The target is a PDZ domain-containing protein from Blastopirellula marina.

Target sequence: MTSWDLSRQVFGGMRLKDLEPQQRKDLGLSDDQLGLAVRHVGKYGDHAVAQKAGVQVGDVITSIAGIEDNVNESNLLARLANETKRGQEVEVTLLRNGKTQRTNFRLQ

Starting antibody Fv, numbered sequentially along each chain: VH: EVQLVESGGGLVQPDGSLRLSCAVSGYDDNDFFWINWIRQTPGKGLEWVASVDVDGLASYNPSVKGRITISRDGSKNTFYLQMNSLRAEDTAVYYCAKDDETDEGMWLGVWGQGTLVTVSS VL: DIQLTQSPSSLSASVGDRVTITCRASKSLTSGGDNYLNWYQQKPGRAPKLLIYAASKLQSGVPSRFSGSGSGTHFTLTISSLQPEDFATYYCQQVKSSPYTFGQGTKVEIK

Backbone model:
Amino acid sequence: MTSWDLSRQVFGGMRLKDLEPQQRKDLGLSDDQLGLAVRHVGKYGDHAVAQKAGVQVGDVITSIAGIEDNVNESNLLARLANETKRGQEVEVTLLRNGKTQRTNFRLQ
Amino acid sequence: EVQLVESGGGLVQPDGSLRLSCAVSGYDDNDFFWINWIRQTPGKGLEWVASVDVDGLASYNPSVKGRITISRDGSKNTFYLQMNSLRAEDTAVYYCAKDDETDEGMWLGVWGQGTLVTVSS
Amino acid sequence: DIQLTQSPSSLSASVGDRVTITCRASKSLTSGGDNYLNWYQQKPGRAPKLLIYAASKLQSGVPSRFSGSGSGTHFTLTISSLQPEDFATYYCQQVKSSPYTFGQGTKVEIK
């Protein structure tokens, strides 16, 4: 299964990347807090689900589907694949320009 | 303008190895994309071989699993297809392809010219 | 694996004719109301060229005489008024699930 297939299924079409330690400090994130930067958001079909919910490249995800602990993208993908169901509504909390925002989208 | 150029094709004996290259140019350093390898034969038509994203996450057609590996030379923006244990059925024109950055994904709008791999009998 | 079967395998038509090519999938290519099917044109000695993505969306730079439709397991590519430059082989491809399989092709010959 490609990252194209996986992002559609569990990330609403977004891809995330780890933050460097200095980036985490600059954002005020604790060592145990989720903080993954949005590096890609799909714009078509099932891959546009996060985009339509207002997620943008450069956002920092701090909570998704109740997961808030500091994991990398691969471990987050694995947890979401095992802990969520197709069609489930998930809540996302993110940082943008120093402000917390909340949104939700439906997993595909 | 995004361009893809394949190279590395040629004549190889069965059980031999060959490394194909896909040089990618004309994209923004922050762009996210996938490089796909597609091969074509008169008998089997078009076949998706493998895909890799800019972060190096690769996936392979089961038909080539264990014999093919994708890698990237980040400093040169070149993606490689390492083919091992080659068989007569691997004889094909090999293309690399990607989205054209307008649709981002598996909408393969940009293709290279192809490179021929011939596995002698 | 999702198999794609195109019909017809080949056809001959005159300039100005309406041409319809079908692609049938062994499993639905629709998810959430979206269709994961591409159409390509290929001329001899050249790489495929993307015409239609997402079953019905026209790729930039492709003439409006090309259109795509369908959902589920049945899709069509239509050329509303065939031009001499449309002599080529046409392929559908599913991108719903890897491996991203192609149809066997439809060769369009101009009388």

All structures and binding effects described here were predicted computationally, not measured.

## Round 1

Heavy-chain Glu104Asp was combined with light-chain Tyr36Gln and Ala54Met. On the target, the glutamate had hydrogen-bonded to His40, the tyrosine had rested against Arg8, Asp46 and His47, and the alanine had touched Tyr44. The variant ranked far worse than the starting design, which remained the baseline. It could not be placed reliably on the target, so no single substitution could be blamed.

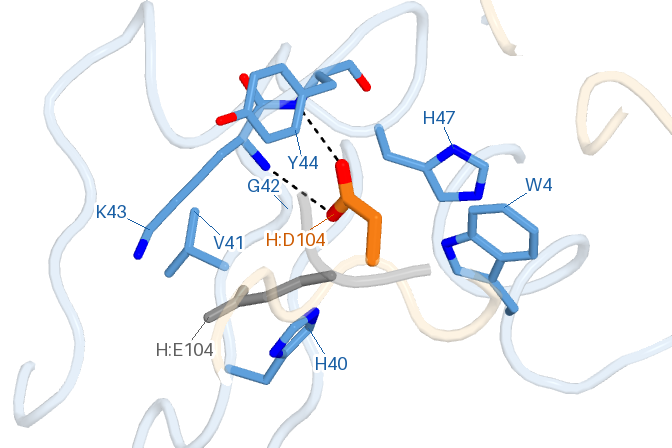
Heavy-chain Glu104Asp, old side chain gray and new orange, with target residues including His40, Lys43 and Tyr44 in blue. Only one of the repeated predictions is pictured each time, with dashes for its possible hydrogen bonds; some don't hold up in repeat predictions, and the text doesn't count them.

## Round 2

Heavy-chain Phe32Arg replaced a ring lying against target Arg15, Arg39 and His40. Predicted binding was far worse, and no dependable binding mode emerged. A positive charge beside those arginines probably caused repulsion.

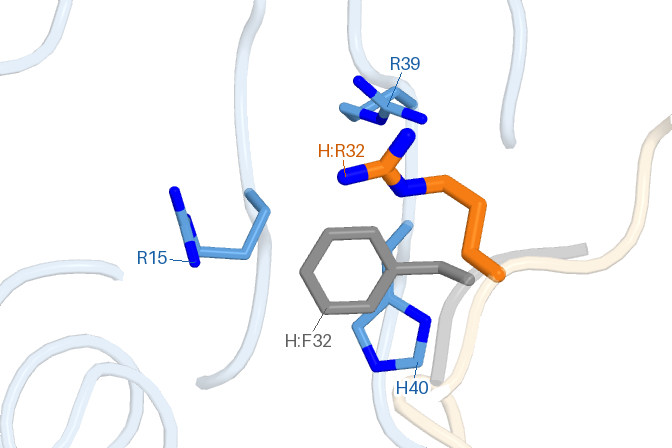
Heavy-chain Phe32Arg, laid onto the baseline pose, with target Arg15, Arg39 and His40.

## Round 3

Heavy-chain Phe32Tyr added a hydroxyl to the same ring beside target Arg15, Arg39 and His40. The design ranked worse. Tyrosine kept those contacts and hydrogen-bonded to Arg15, but heavy-chain Trp34 and Asp53 lost their hydrogen bonds to target Ser3. Accommodating the hydroxyl may have shifted the interface at a cost that new bonds did not repay.

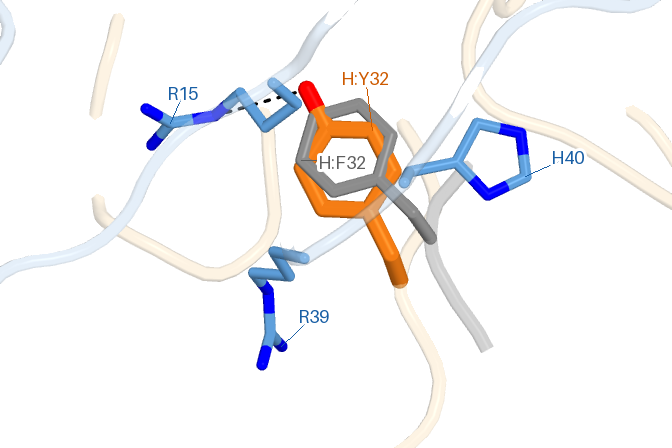
Heavy-chain Phe32Tyr beside target Arg15, Arg39 and His40.

## Round 4

Heavy-chain Asp55Glu lengthened an acid that formed salt bridges with target Arg15 and Arg39. The variant was predicted to bind better and became the baseline. Glu55 kept only the Arg39 bridge, while light-chain Tyr36 gained contacts with target Gly45 and the His47 backbone, and light-chain Val95 reached target Trp4. The longer side chain may have let the light chain settle more closely.

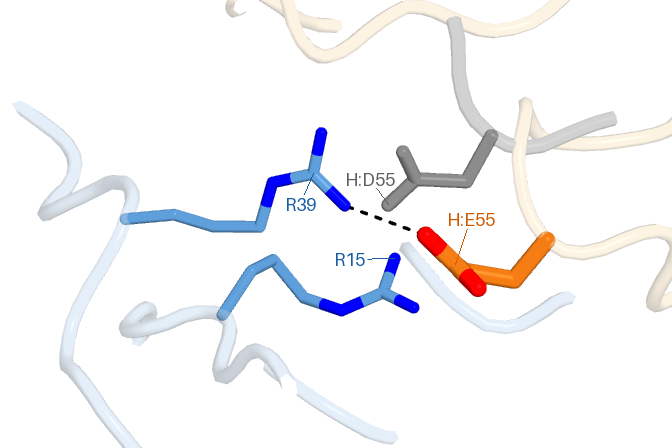
Heavy-chain Asp55Glu with target Arg15 and Arg39.

## Round 5

Light-chain Gly32Val altered a residue whose backbone hydrogen-bonded to target Asp46. The substitution was expected to reduce affinity sharply, and the complex could not be modelled with confidence. Glycine allows tight spacing and backbone angles that branched valine may have been unable to match.

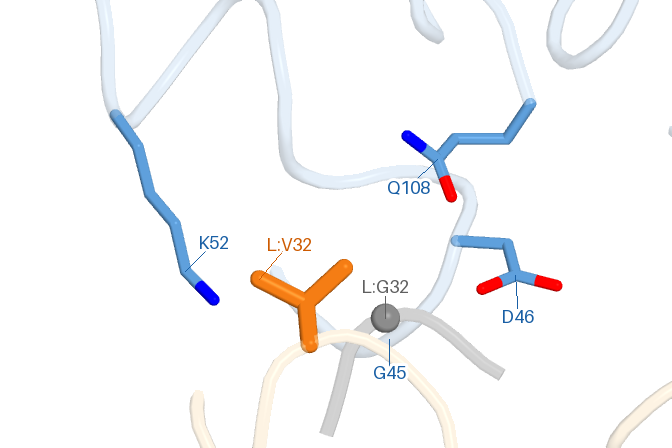
Light-chain Gly32Val near target Gly45, Asp46, Lys52 and Gln108.

## Round 6

Heavy-chain Phe32Trp came with light-chain Tyr36Phe. The phenylalanine had touched target Arg15 and Arg39; the tyrosine had lain against target Trp4 and Arg8 and hydrogen-bonded to Asp46 and His47. The modelled interface deteriorated greatly. Both new rings still met the target, but light-chain Phe36 made no hydrogen bonds. Its missing hydroxyl was a plausible cause, though inseparable from the tryptophan's added bulk.

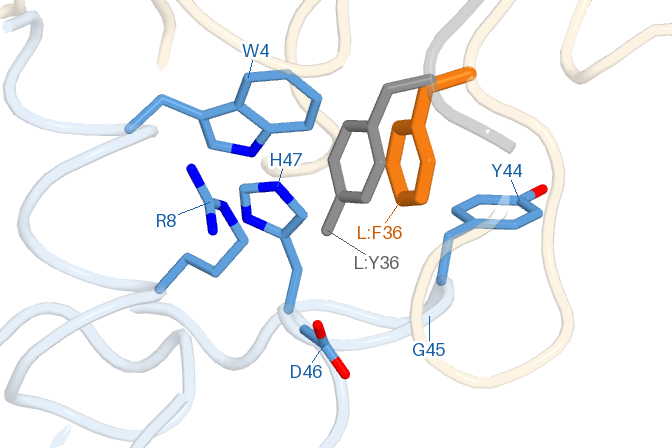
Light-chain Tyr36Phe among target Trp4, Arg8 and Tyr44 through His47.

## Round 7

Heavy-chain Asp103Gln neutralized a residue that only grazed target His40 and Tyr44. This design ranked worse. Glutamine was similarly peripheral, brushing target Lys43 and Tyr44, so the contacts explained little. Negative charge may be useful near that lysine.

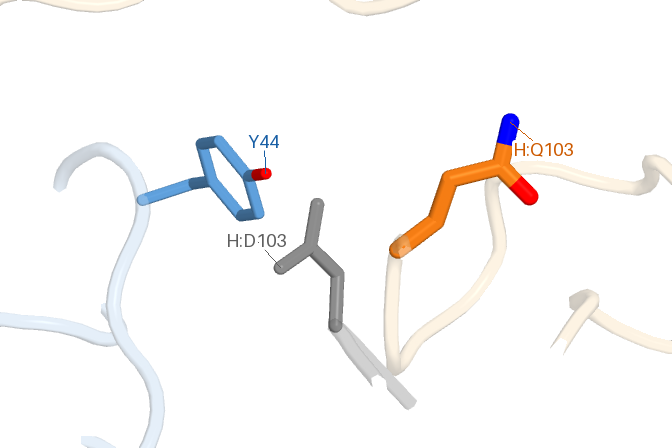
Heavy-chain Asp103Gln near target Tyr44, with the old binder laid onto the new pose.

## Round 8

Heavy-chain Ser51Asp was paired with light-chain Lys57Tyr. The serine had skimmed target Thr2, and the lysine had leaned on target Tyr44. The pair was predicted to bind far worse. Neither new residue held a lasting contact, and light-chain Gly32, Asp34 and Tyr36 lost interactions with target Gly45 or Asp46. Either substitution could have loosened the hold on that loop.

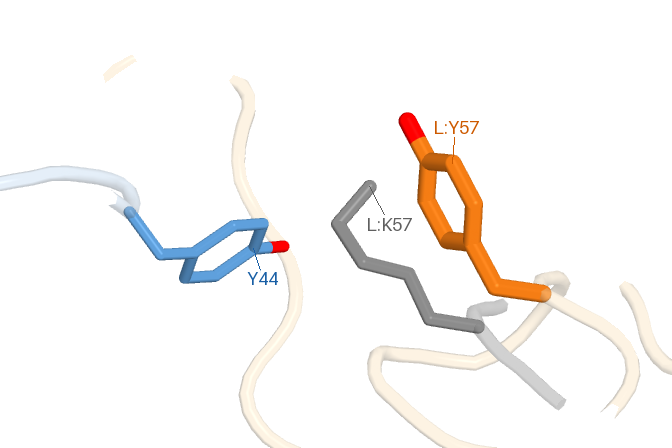
Light-chain Lys57Tyr with target Tyr44.

## Round 9

Heavy-chain Phe32Leu accompanied light-chain Asp34Glu. The ring had contacted target Arg15 and Arg39, while the aspartate had touched target Tyr44 and hydrogen-bonded to the Gly45 backbone. The result ranked far worse. Leucine met target Arg15 and His40 but missed Arg39, glutamate lost the backbone bond, and light-chain Tyr36 lost contacts with target Gly45 and His47. A poorer fit at either site could have been responsible.

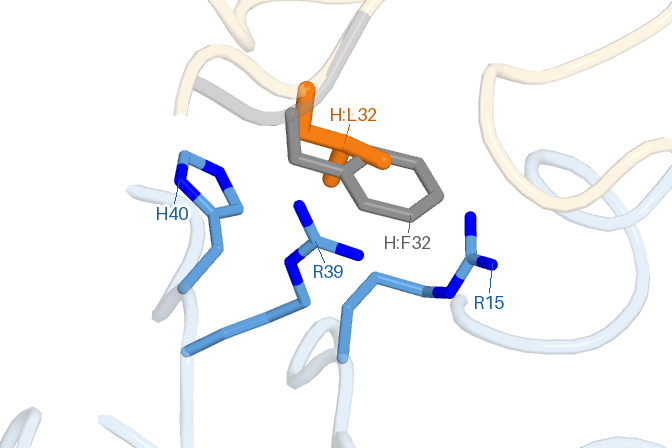
Heavy-chain Phe32Leu beside target Arg15, Arg39 and His40.

## Round 10

Heavy-chain Asp53Arg was made with light-chain Ser31His. The aspartate had hydrogen-bonded to target Ser3 and formed a salt bridge with Arg15; the serine had hydrogen-bonded to target Asp46. Expected affinity fell steeply, and no trustworthy pose remained. Charge reversal beside Arg15 was a likely problem, although the histidine may have contributed.

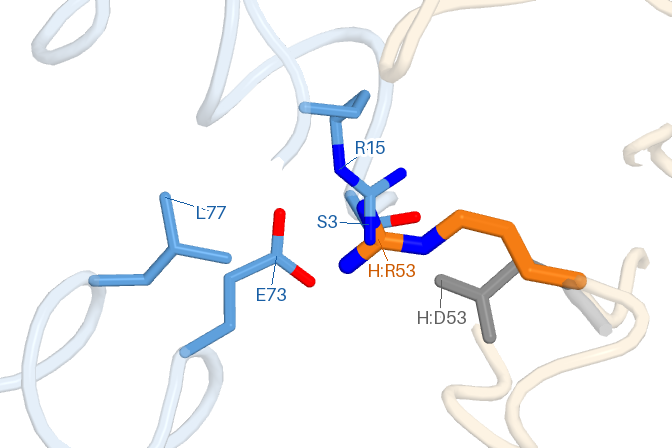
Heavy-chain Asp53Arg, laid onto the baseline pose, with target Ser3, Arg15, Glu73 and Leu77.

## Round 11

Heavy-chain Glu104Asp, now alone, shortened the acid hydrogen-bonded to target His40. The design ranked about the same and was not kept. Aspartate rested against target Lys43 and Tyr44 instead, suggesting that the His40 bond was replaceable and that round 1 owed more to its light-chain substitutions.

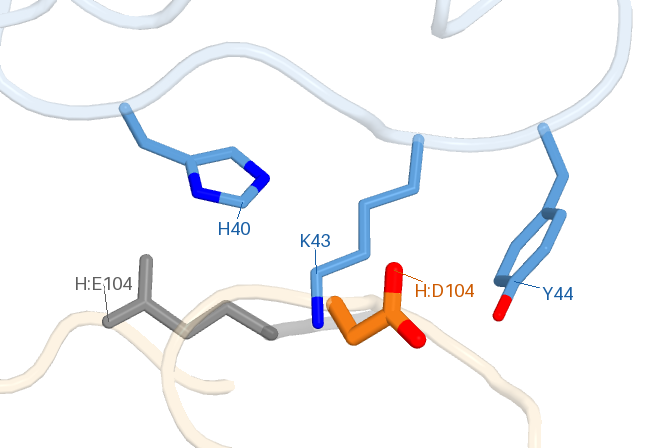
Heavy-chain Glu104Asp with target His40, Lys43 and Tyr44.

## Round 12

Heavy-chain Asp99Phe and Glu101Asp changed CDR-H3 residues that had no persistent contact with the target. The modelled interface improved, and both entered the baseline.

Phe99 lightly touched target Trp4, while Asp101 lay against Trp4 and hydrogen-bonded to target His40 and the Lys43 backbone. Heavy-chain Asn30 and Asp31 gained backbone bonds to target Arg39, although heavy-chain Trp107 lost contact with target Trp4 and Tyr44. The shorter acid seemed well placed for hydrogen bonding, and the phenylalanine may have helped reshape the loop, but neither was tested alone.

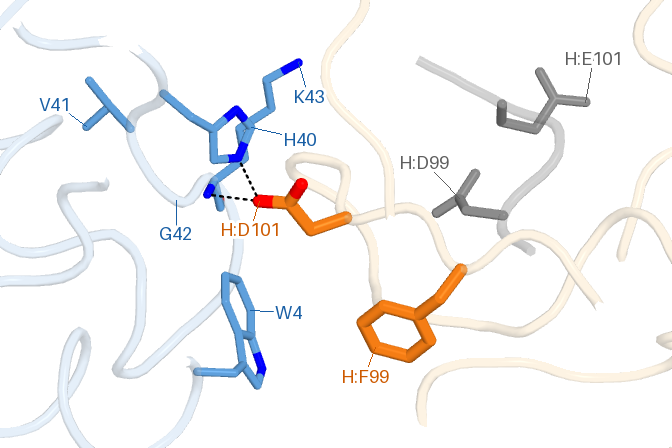
Heavy-chain Asp99Phe and Glu101Asp near target Trp4 and His40 through Lys43, with the old binder laid onto the new pose.

## Round 13

Heavy-chain Val54Thr added polarity to a side chain just within reach of target Arg39. Predicted binding was essentially unchanged, and the baseline stood. Threonine made the same glancing contact, probably because it resembles valine in shape.

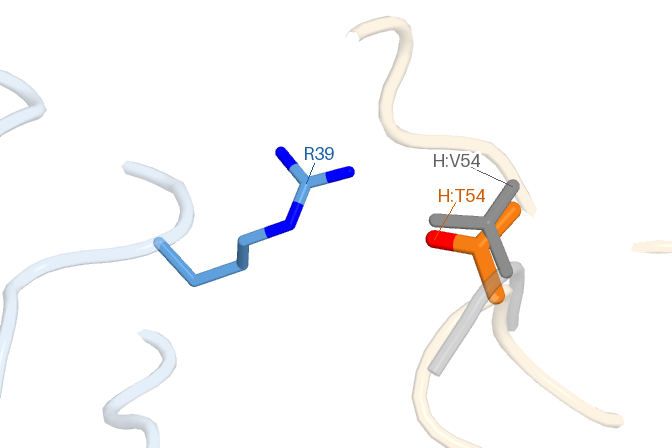
Heavy-chain Val54Thr near target Arg39.

## Round 14

Heavy-chain Asp103Glu and Met106Pro were combined with light-chain Ser98Pro. On the target, the aspartate had brushed Lys43 and Tyr44, the methionine had contacted Trp4, Tyr44 and His47, and the serine had hydrogen-bonded to Asp5. The combination was expected to enhance affinity and became the baseline.

Glu103 settled against target Lys43, Pro106 against target Trp4 and Tyr44, and Pro98 against target Met1, Thr2 and Asp5. Heavy-chain Asp101 exchanged its hydrogen bond to target His40 for bonds to Trp4 and the Tyr44 backbone. The prolines may have stiffened their loops in useful shapes while glutamate extended the acid's reach, but the credit belonged to the set.

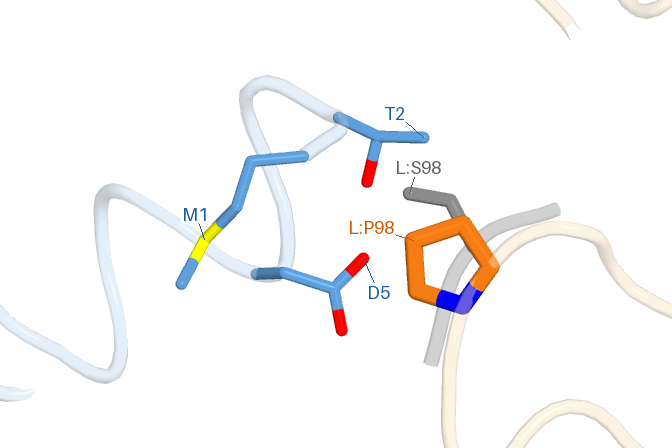
Light-chain Ser98Pro with target Met1, Thr2 and Asp5.

## Round 15

Light-chain Lys57Asn replaced a lysine that by now had no regular target contact. The variant ranked level with the baseline and was not adopted. Asparagine also stayed clear of the target, which probably explained the indifference.

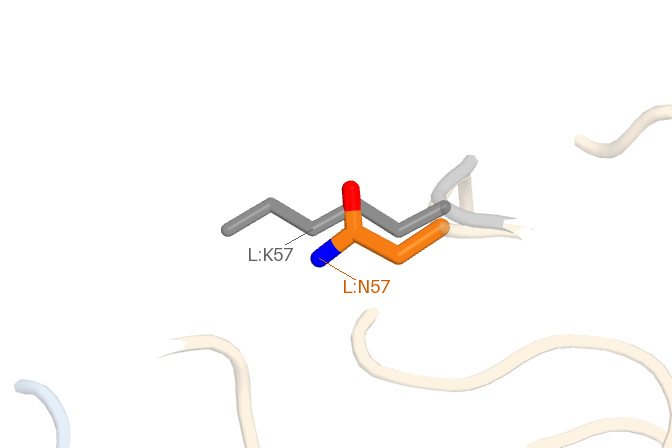
Light-chain Lys57Asn, with no target residue close enough to draw.

## Round 16

Heavy-chain Val54Thr and Glu104Asp were joined by light-chain Gly32Tyr. The valine had grazed target Arg39 and the glutamate target Tyr44, while the glycine no longer held a consistent contact. The design was predicted to bind far worse. The heavy-chain positions kept their faint contacts, and tyrosine only skimmed target Asp46 and Gln108. Both heavy-chain substitutions had been neutral on earlier baselines, so suspicion fell on losing the glycine, as in round 5.

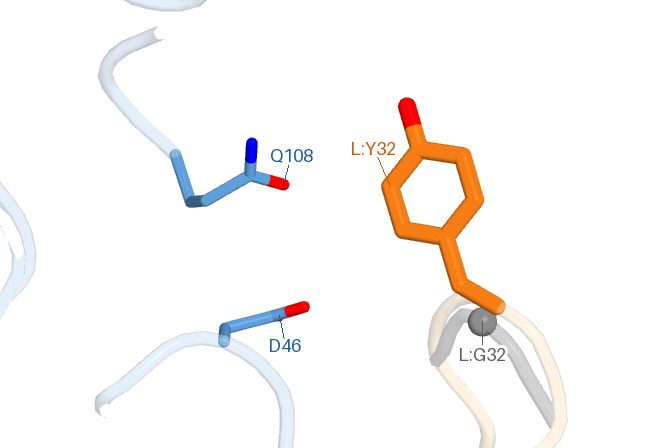
Light-chain Gly32Tyr near target Asp46 and Gln108.

## Round 17

Heavy-chain Val54Thr was paired with light-chain Pro99Leu. The valine had lightly met target Arg39, and the proline had no stable target contact. Expected affinity hardly moved, leaving the baseline in place. Threonine remained marginal and leucine did not engage the target, suggesting that both sites tolerated some change.

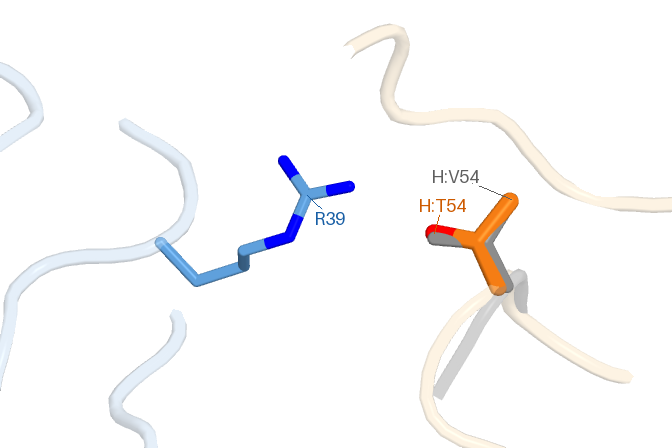
Heavy-chain Val54Thr beside target Arg39.

## Round 18

Heavy-chain Asp53Tyr came with light-chain Asp34Pro. The former aspartate had bonded to target Ser3 and Arg15, and the latter had rested on target Tyr44 and Gly45. The variant ranked far worse, and its position on the target was uncertain. Losing the Arg15 salt bridge, constraining the light-chain loop with proline, or both could have been the cause.

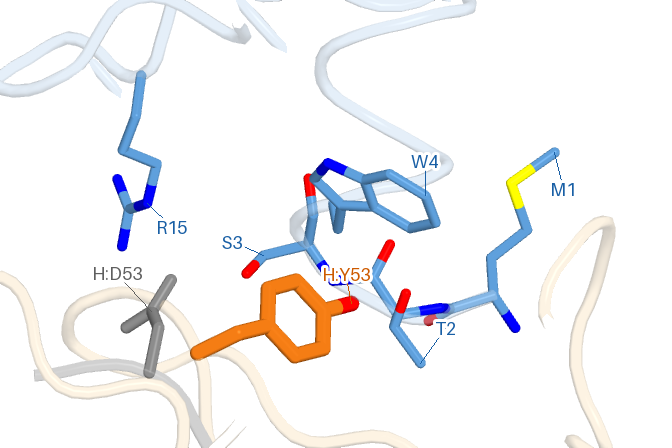
Heavy-chain Asp53Tyr, laid onto the baseline pose, with target Met1 through Trp4 and Arg15.

## What the predictions favor

The best design was the round 14 baseline, which ranked far better than the start and had a confidently modelled interface. It carried heavy-chain Asp55Glu, Asp99Phe, Glu101Asp, Asp103Glu and Met106Pro, plus light-chain Ser98Pro.

Final sequence: VH: EVQLVESGGGLVQPDGSLRLSCAVSGYDDNDFFWINWIRQTPGKGLEWVASVDVEGLASYNPSVKGRITISRDGSKNTFYLQMNSLRAEDTAVYYCAKFDDTEEGPWLGVWGQGTLVTVSS VL: DIQLTQSPSSLSASVGDRVTITCRASKSLTSGGDNYLNWYQQKPGRAPKLLIYAASKLQSGVPSRFSGSGSGTHFTLTISSLQPEDFATYYCQQVKSPPYTFGQGTKVEIK

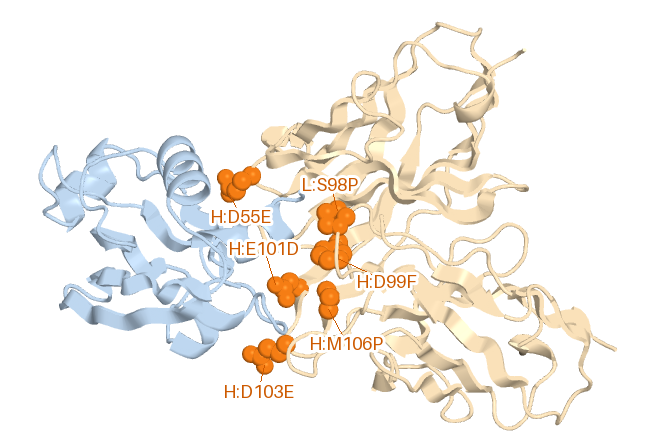
The final complex, with the target pale blue, the binder pale orange and side chains changed from the start as orange spheres.

Against target Arg15, Lys17 and Arg39, the predictions favor acids beside a plain aromatic ring: heavy-chain Asp53, Glu55 and Phe32. Around target Trp4, Lys43 and Tyr44, they favor nonpolar heavy-chain Phe99 and Pro106 together with a short hydrogen-bonding acid at 101 and an acid at 103. Target Thr2 and Asp5 are served by light-chain Pro98 and the hydrogen bonds of light-chain Tyr100. The target loop from Tyr44 to His47 appears best matched by the original light-chain Ser31, Gly32, Asp34 and Tyr36.

The predictions argue against replacing heavy-chain Phe32, especially with a positive charge, neutralizing heavy-chain position 103, or adding bulk at light-chain Gly32. Replacing heavy-chain Asp53 or light-chain Asp34 or Tyr36 also looks risky, although that evidence came only from combined substitutions.